Point mutations in a minibinder directed at an HTH hxlR-type domain-containing protein

The target is an HTH hxlR-type domain-containing protein, modelled with this sequence: MTKIKESSTYHANREIVLNECPVTYVMNKIGGHWKPIILYHLLSGSKRYSELKKAMPHITEKMLIQHLKQLQTDKLLIREAKTVMPLFVTYTLTESGTALKTVINAMAEWAYLDMKSQAVSVTNCLL

The starting design is a 64-residue minibinder: PPAAAAAAAPPPYPMSEERQEELLELLEGGDEEEVDQAIDIFVEYLDQMPDEIVSRAYRILARR

This is the structural model for those sequences.
């Protein structure tokens, strides 16, 4: 009830939250050309490195390796050794990474409409 | 059972110079499956190898 007297504390907490803009927050985790595309390919299930590379032939090996490590650090995917001798590794979205499906789908929906309005052919460029 | 090898010798940390060179050889000359395995190892130990080795691995990969 006395929330009005706490306006300065409330505004200070709001300012702290607003200083970490949610859009900036998500861009720090999935920003760039390739990270959303990597996540998109993992929505269909676990993948080996070579499967991801084949799905994205134009990404460099260095970029893919670095992005996978960054996505793992951000807890959007896990890298799991299925066997150790020989080492066999797959990449799988976490619960948090899977929740980005709605974000990726919204990006695709906007792009589809804009591409139609610009007479751009729709392809499987984001397989 | 060699307890030290099973428990305390998780991969020779840091990866030995010999293993680093073997890794680079697999990246450069391996078949598709061997390169896949070498990449899995490279990523596993990426933060535990000298910058020189990491740079060489990336240059090898860029040429493939």

All structures and effects on binding described here are computed, reflecting how a structure prediction model judges each interface, and none is measured.

The D40G substitution is predicted to enhance affinity for the target. In the starting design, Asp40 on the binder's second helix forms a salt bridge with target Arg48, packs against Leu87 and Val89, and makes backbone hydrogen bonds involving Arg79 and Val89. Glycine retains only the hydrogen bond to Arg79, and the binder shifts on the target. Binder Glu32 now pairs with Arg48 and rests against Ser50, and binder Asp36 gains a hydrogen bond to the Ser50 backbone. Meanwhile, target Arg79 loses its contact with binder Val43 and its salt bridge with binder Glu44. Removing the side chain may let the helix settle into a better overall position, outweighing the lost interactions. The D40G variant becomes the parent sequence.

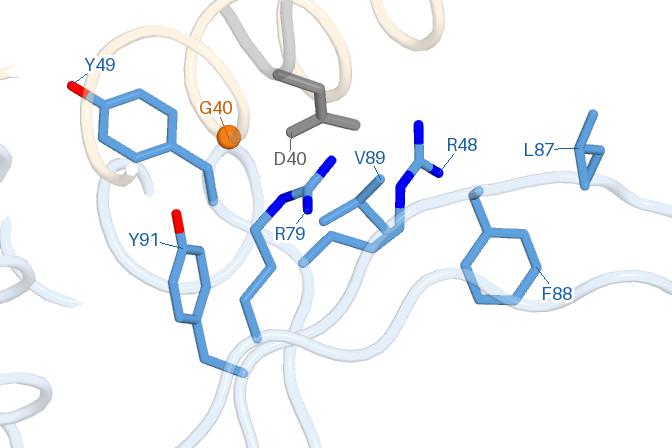
Close-up of D40G with target residues including Arg48, Arg79, Leu87 and Val89; the old side chain is gray, the new one orange and the target's residues blue. These views use one predicted model apiece and draw its polar contacts as dashes; the text follows the consensus of the predictions, so the two can differ.

The L61F variant underperforms the parent sequence by a wide margin in the predictions. Leu61, on the binder's third helix, lies against target Glu61. Phenylalanine keeps this contact and also reaches target Ile65, but binder Tyr58 loses its own contact with Ile65. The rigid ring may fit this space less well than leucine, gaining hydrophobic surface at the expense of its neighbor. Leu61 is retained.

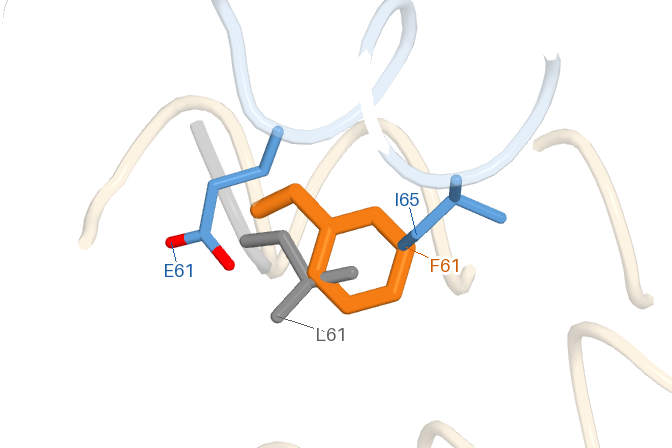
Close-up of L61F with target Glu61 and Ile65.

For D47P, the computed verdict is a severely impaired binder. Asp47 sits in the loop after the binder's second helix. It forms a salt bridge with target Lys69 in the starting design but only grazes that residue in the parent sequence. With proline, the model cannot place the binder on the target with confidence. So marginal a contact does not explain the size of the effect. Proline lacks an amide hydrogen and restricts the backbone, so it may distort the turn leading out of the helix. The mutation is dropped.

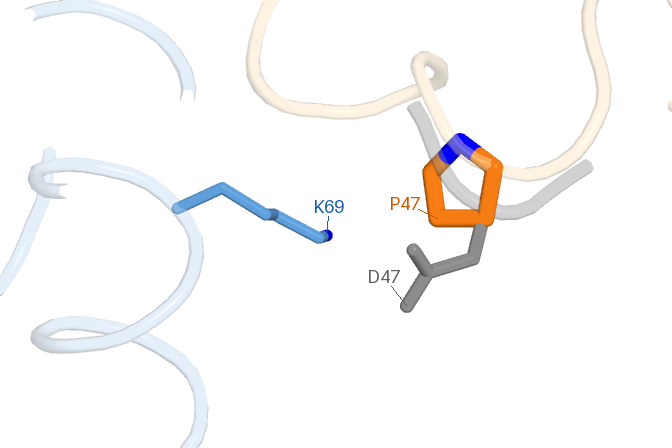
Close-up of D47P with target Lys69.

Carrying E32F, the binder is expected to bind more weakly than the parent sequence. Glu32, on the second helix, forms salt bridges with target Arg48 and Lys54 and lies against Ser50. Phenylalanine preserves only the Ser50 contact. In addition, binder Asp36 no longer packs against Ser50, and the backbone hydrogen bond between binder Val43 and target Lys69 disappears. The likely cause is the loss of a negative charge facing a basic patch, which may also loosen the helix farther along. Glu32 stays.

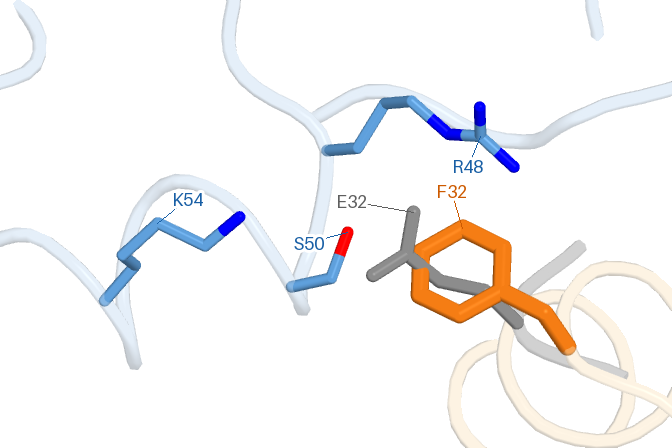
Close-up of E32F with target Arg48, Ser50 and Lys54.

Introducing E32Q into the binder sharply lowers its predicted affinity. Glutamine is close to glutamate in size and shape but carries no charge. The salt bridges to target Arg48 and Lys54 vanish, only a glancing contact with Ser50 remains, and binder Val43 again loses its backbone hydrogen bond to target Lys69. Since neither an aromatic ring nor a neutral amide can replace Glu32, the charge itself appears to matter. Glutamine's poorer contact with Ser50 may partly explain why it fares worse than phenylalanine. The parent sequence is unchanged.

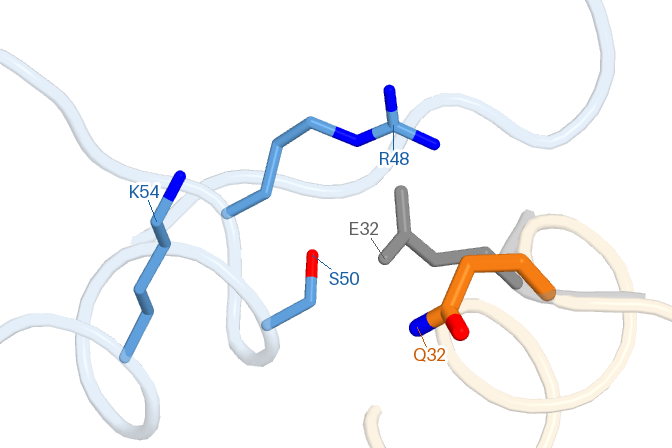
Close-up of E32Q with target Arg48, Ser50 and Lys54.

The V43I substitution enhances modelled affinity for the target. Val43, on the binder's second helix, packs against target Ile65, Leu68 and Lys69 and makes a backbone hydrogen bond to Lys69. Isoleucine preserves all of these interactions and extends to target Tyr91. These residues offer a largely nonpolar surface, including the aliphatic stretch of the lysine. The extra methylene group probably fills this site more completely while keeping the branched shape of valine. The mutation is carried forward, making D40G/V43I the parent sequence.

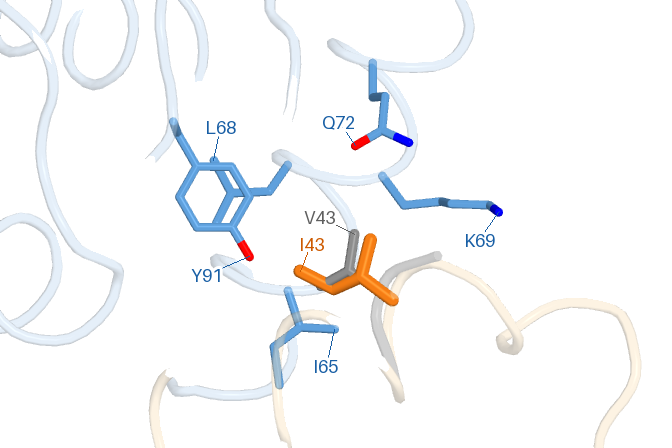
Close-up of V43I with target Ile65, Leu68, Lys69, Gln72 and Tyr91.

Against this parent sequence, the Y58D variant is predicted to perform far worse. Tyr58, on the binder's third helix, lies against target Lys62 and Ile65, and its replacement leaves no reliably modelled complex. An aromatic ring can cover both an isoleucine and the hydrocarbon portion of a lysine, whereas aspartate is short and costly to remove from water. Although Lys62 is positively charged, the result suggests that this position needs packing surface more than an opposite charge. Tyr58 is kept.

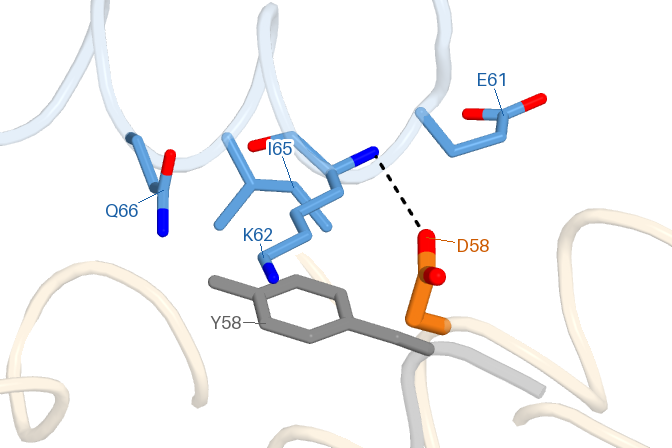
Close-up of Y58D with target Glu61, Lys62, Ile65 and Gln66.

The Q37V variant is computed to be a roughly equivalent binder. Gln37, on the second helix, touches target Val89, and valine contacts both Val89 and Phe88. A nonpolar side chain is chemically reasonable beside these residues, but the added contact brings no clear benefit. It may be too peripheral to matter, or it may be offset by valine's lower preference for helices. The mutation is not adopted.

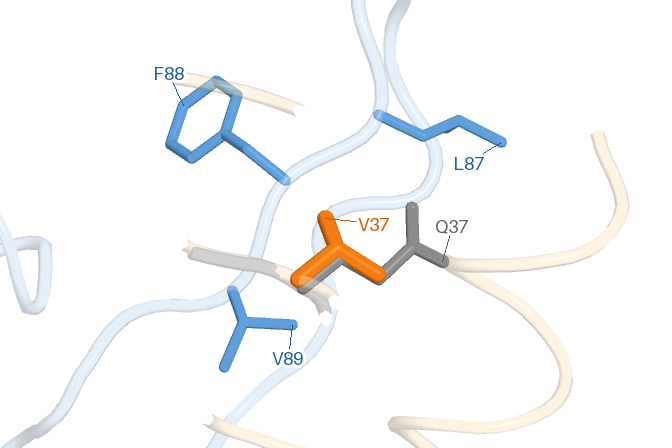
Close-up of Q37V with target Leu87, Phe88 and Val89.

With A8L, the binder is expected to bind about as well as the parent sequence. Position 8 lies in the binder's N-terminal loop, rich in alanine and proline, and neither alanine nor leucine makes a persistent contact with the target. The larger hydrophobic side chain apparently has nothing to pack against, and Ala8 remains.

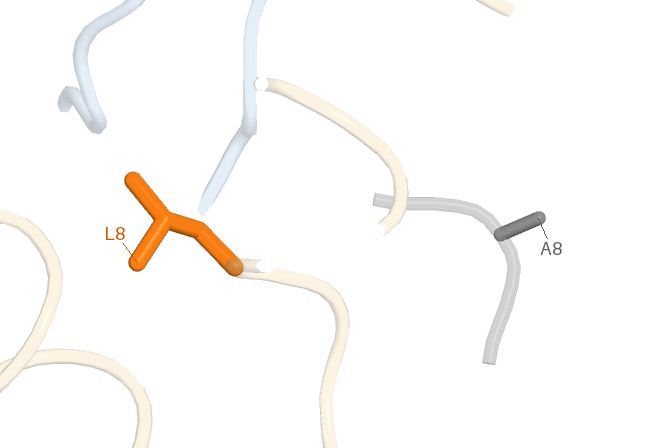
Close-up of A8L, with the old binder laid onto the new pose and no target residue near enough to be drawn.

Introducing A4L leaves the predicted affinity essentially unchanged. Ala4 belongs to the same loop of the binder and has no stable contact with the target before or after mutation. Added hydrophobicity again seems to offer nothing away from the interface, and the mutation is set aside.

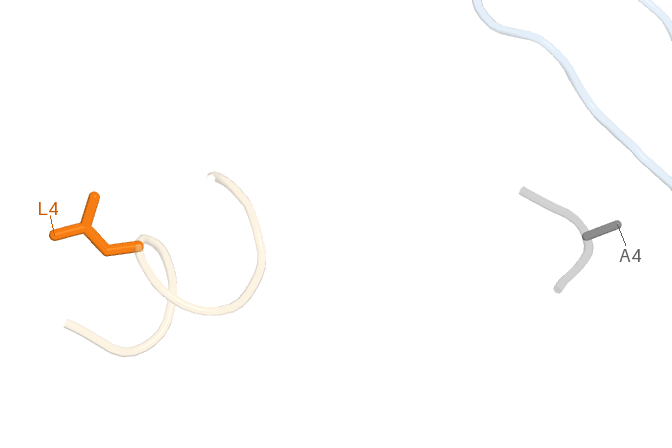
Close-up of A4L, with the old binder laid onto the new pose and no target residue within drawing range.

The I43P substitution greatly reduces computed affinity for the target. In the parent sequence, binder Ile43 contacts target Ile65, Leu68, Lys69 and Tyr91 and hydrogen-bonds to Lys69 through its backbone. The proline variant has no dependable binding pose. Proline cannot reach as far into the nonpolar site, and it interrupts the hydrogen bonding of a helix. Either effect could be responsible, and this variant does not separate them. Ile43 is retained.

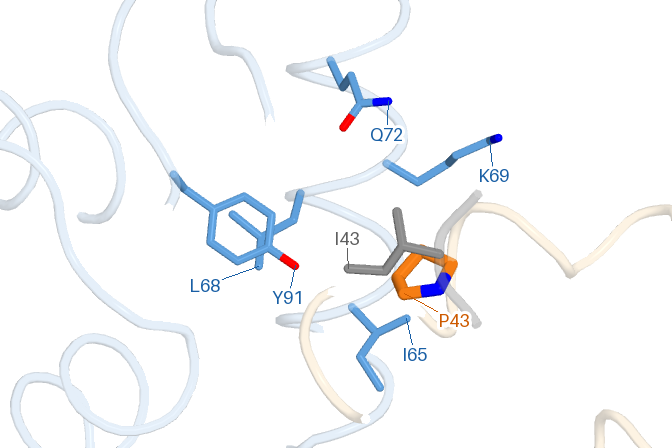
Close-up of I43P, with the variant laid onto the earlier design's pose, showing target Ile65, Leu68, Lys69, Gln72 and Tyr91.

The I43D variant falls far short of the parent sequence in the predictions. Here too, the packing of binder Ile43 against target Ile65, Leu68, Lys69 and Tyr91 gives way to a complex that cannot be modelled with confidence. Aspartate would put a carboxylate against a mostly hydrophobic surface, and the nearby Lys69 evidently does not compensate. Taken together, valine, isoleucine, proline and aspartate suggest that this position needs a nonpolar side chain that fills the site while leaving the helix intact. The mutation is dropped.

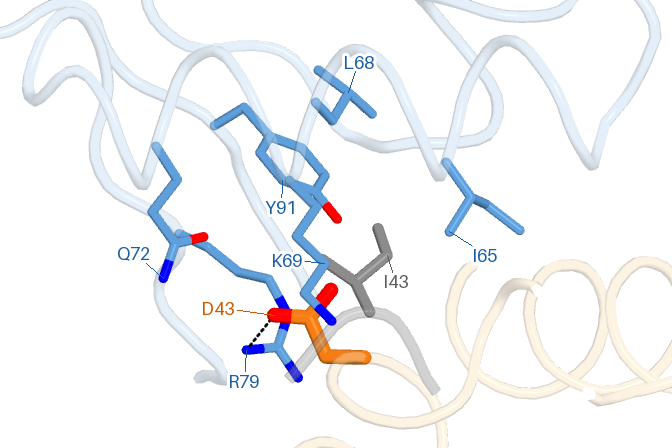
Close-up of I43D with target Ile65, Leu68, Lys69, Gln72, Arg79 and Tyr91.

For L46N, the predicted result is an impaired binder. Leu46, at the end of the binder's second helix, rests against target Lys69. Asparagine maintains the contact and adds a hydrogen bond to the same lysine, so the contacts alone do not account for the decline. A hydrogen bond that competes with water may be worth less than leucine's nonpolar surface, and asparagine is also less favorable in a helix. Leu46 stays.

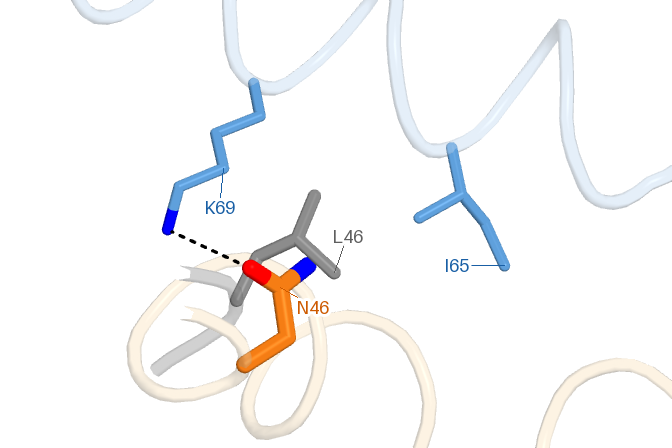
Close-up of L46N with target Ile65 and Lys69.

Carrying A3N, the binder is expected to differ little from the parent sequence. Neither Ala3 nor its replacement engages the target consistently from the binder's N-terminal loop. A polar side chain thus appears as inconsequential here as the leucines at positions 4 and 8, and the mutation is not carried forward.

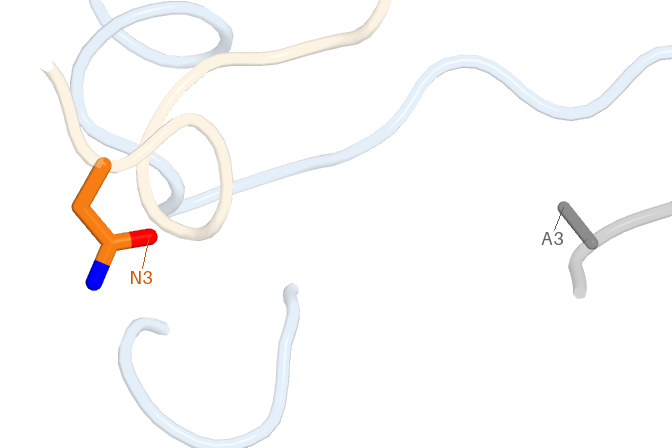
Close-up of A3N, with the old binder laid onto the new pose and no target residue close enough to appear.

Introducing E33D keeps the modelled affinity at about the same level. Glu33, on the binder's second helix, only brushes target Arg48, Pro86 and Leu87, whereas the shorter aspartate forms a salt bridge with Arg48. That arginine already pairs with binder Glu32 in the parent sequence, which may be why another acidic partner adds little. Glu33 is kept.

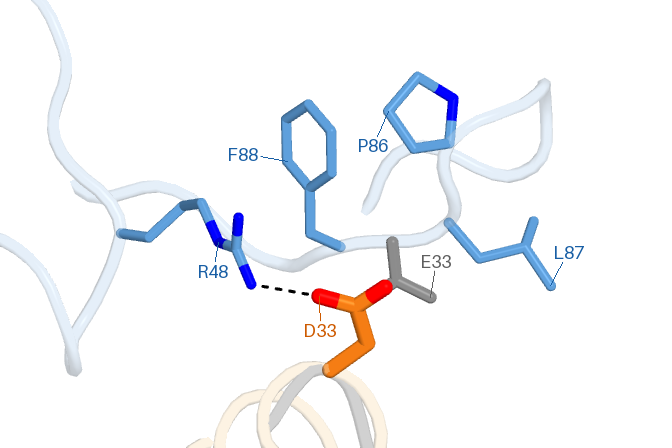
Close-up of E33D with target Arg48, Pro86, Leu87 and Phe88.

The L61V substitution is predicted to reduce affinity for the target. Like leucine, valine at binder position 61 contacts target Glu61, and it also touches Ile65. Elsewhere, binder Tyr58 gains a contact with target Gln66, while binder Gln37 loses its contact with target Val89. As with phenylalanine, reaching Ile65 comes with altered packing elsewhere and no net benefit. Valine branches close to the backbone and may seat the third helix less well than leucine does. The parent sequence stands.

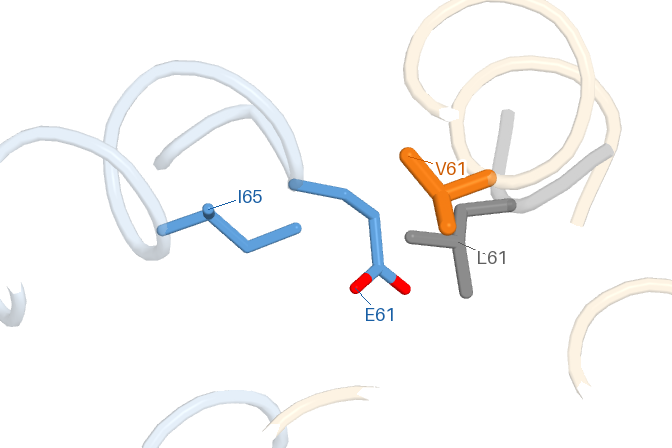
Close-up of L61V with target Glu61 and Ile65.

The L61Y variant is computed to underperform the parent sequence severely. Where binder Leu61 lies against target Glu61, tyrosine leaves the model unable to settle on a bound arrangement. It has the bulk of phenylalanine plus a hydroxyl group that needs room and a hydrogen-bonding partner. With both aromatic residues strongly disfavored and the smaller valine also inferior, the position appears to select for leucine's particular size and shape. Leu61 is retained.

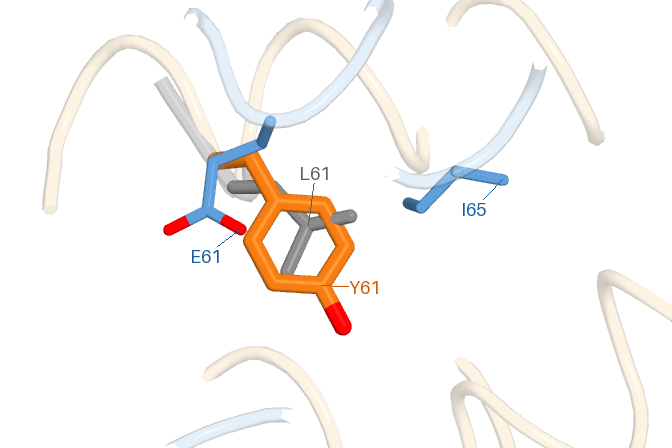
Close-up of L61Y with target Glu61 and Ile65.

The best design overall is D40G/V43I, which has a confidently modelled interface and is predicted to bind far better than the starting design. Its sequence is: PPAAAAAAAPPPYPMSEERQEELLELLEGGDEEEVDQAIGIFIEYLDQMPDEIVSRAYRILARR

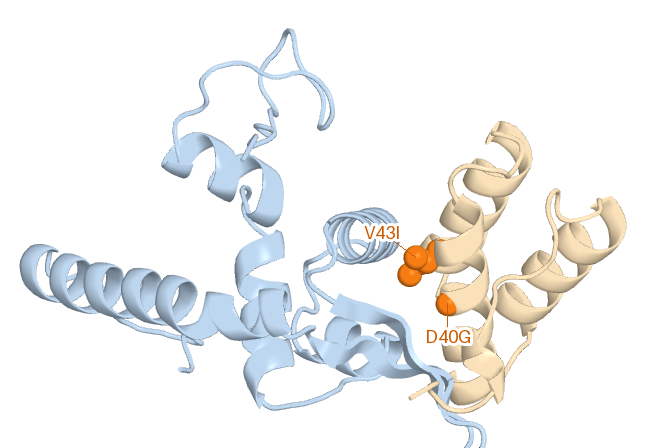
The whole final complex, with the target in pale blue, the binder in pale orange and the positions changed from the start, D40G and V43I, as orange spheres.

Against this target, the predictions favor a binder that covers the nonpolar surface around Ile65 and supplies negative charge to the basic patch at Arg48 and Lys54. On the binder's second helix, this means isoleucine at position 43 to reach target Ile65, Leu68, Lys69 and Tyr91, leucine at 46 against Lys69, and glutamate at 32 for the salt bridges. Glycine is preferred to aspartate at 40, probably because it lets the helix reposition. On the third helix, the predictions favor tyrosine at 58 over target Lys62 and Ile65, and leucine at 61 against target Glu61. The final model also has binder Ile39 and Phe42 on target Ile65, binder Asp36 hydrogen-bonded to target Ser50, and binder Glu44 and Arg64 paired with target Arg79 and Glu61, respectively, although none of these binder positions is tested by mutation.

The predictions disfavor removing the charge at binder position 32, placing aspartate or asparagine at the packing positions tested (43, 46 and 58), introducing proline at 43 or 47, and replacing Leu61 with an aromatic residue or valine. The mutations tried at 33, 37 and in the N-terminal loop make little difference. An added contact alone is a poor guide to predicted affinity, and the clearest gain from one comes from a modest extension of a side chain already seated in the target's hydrophobic site.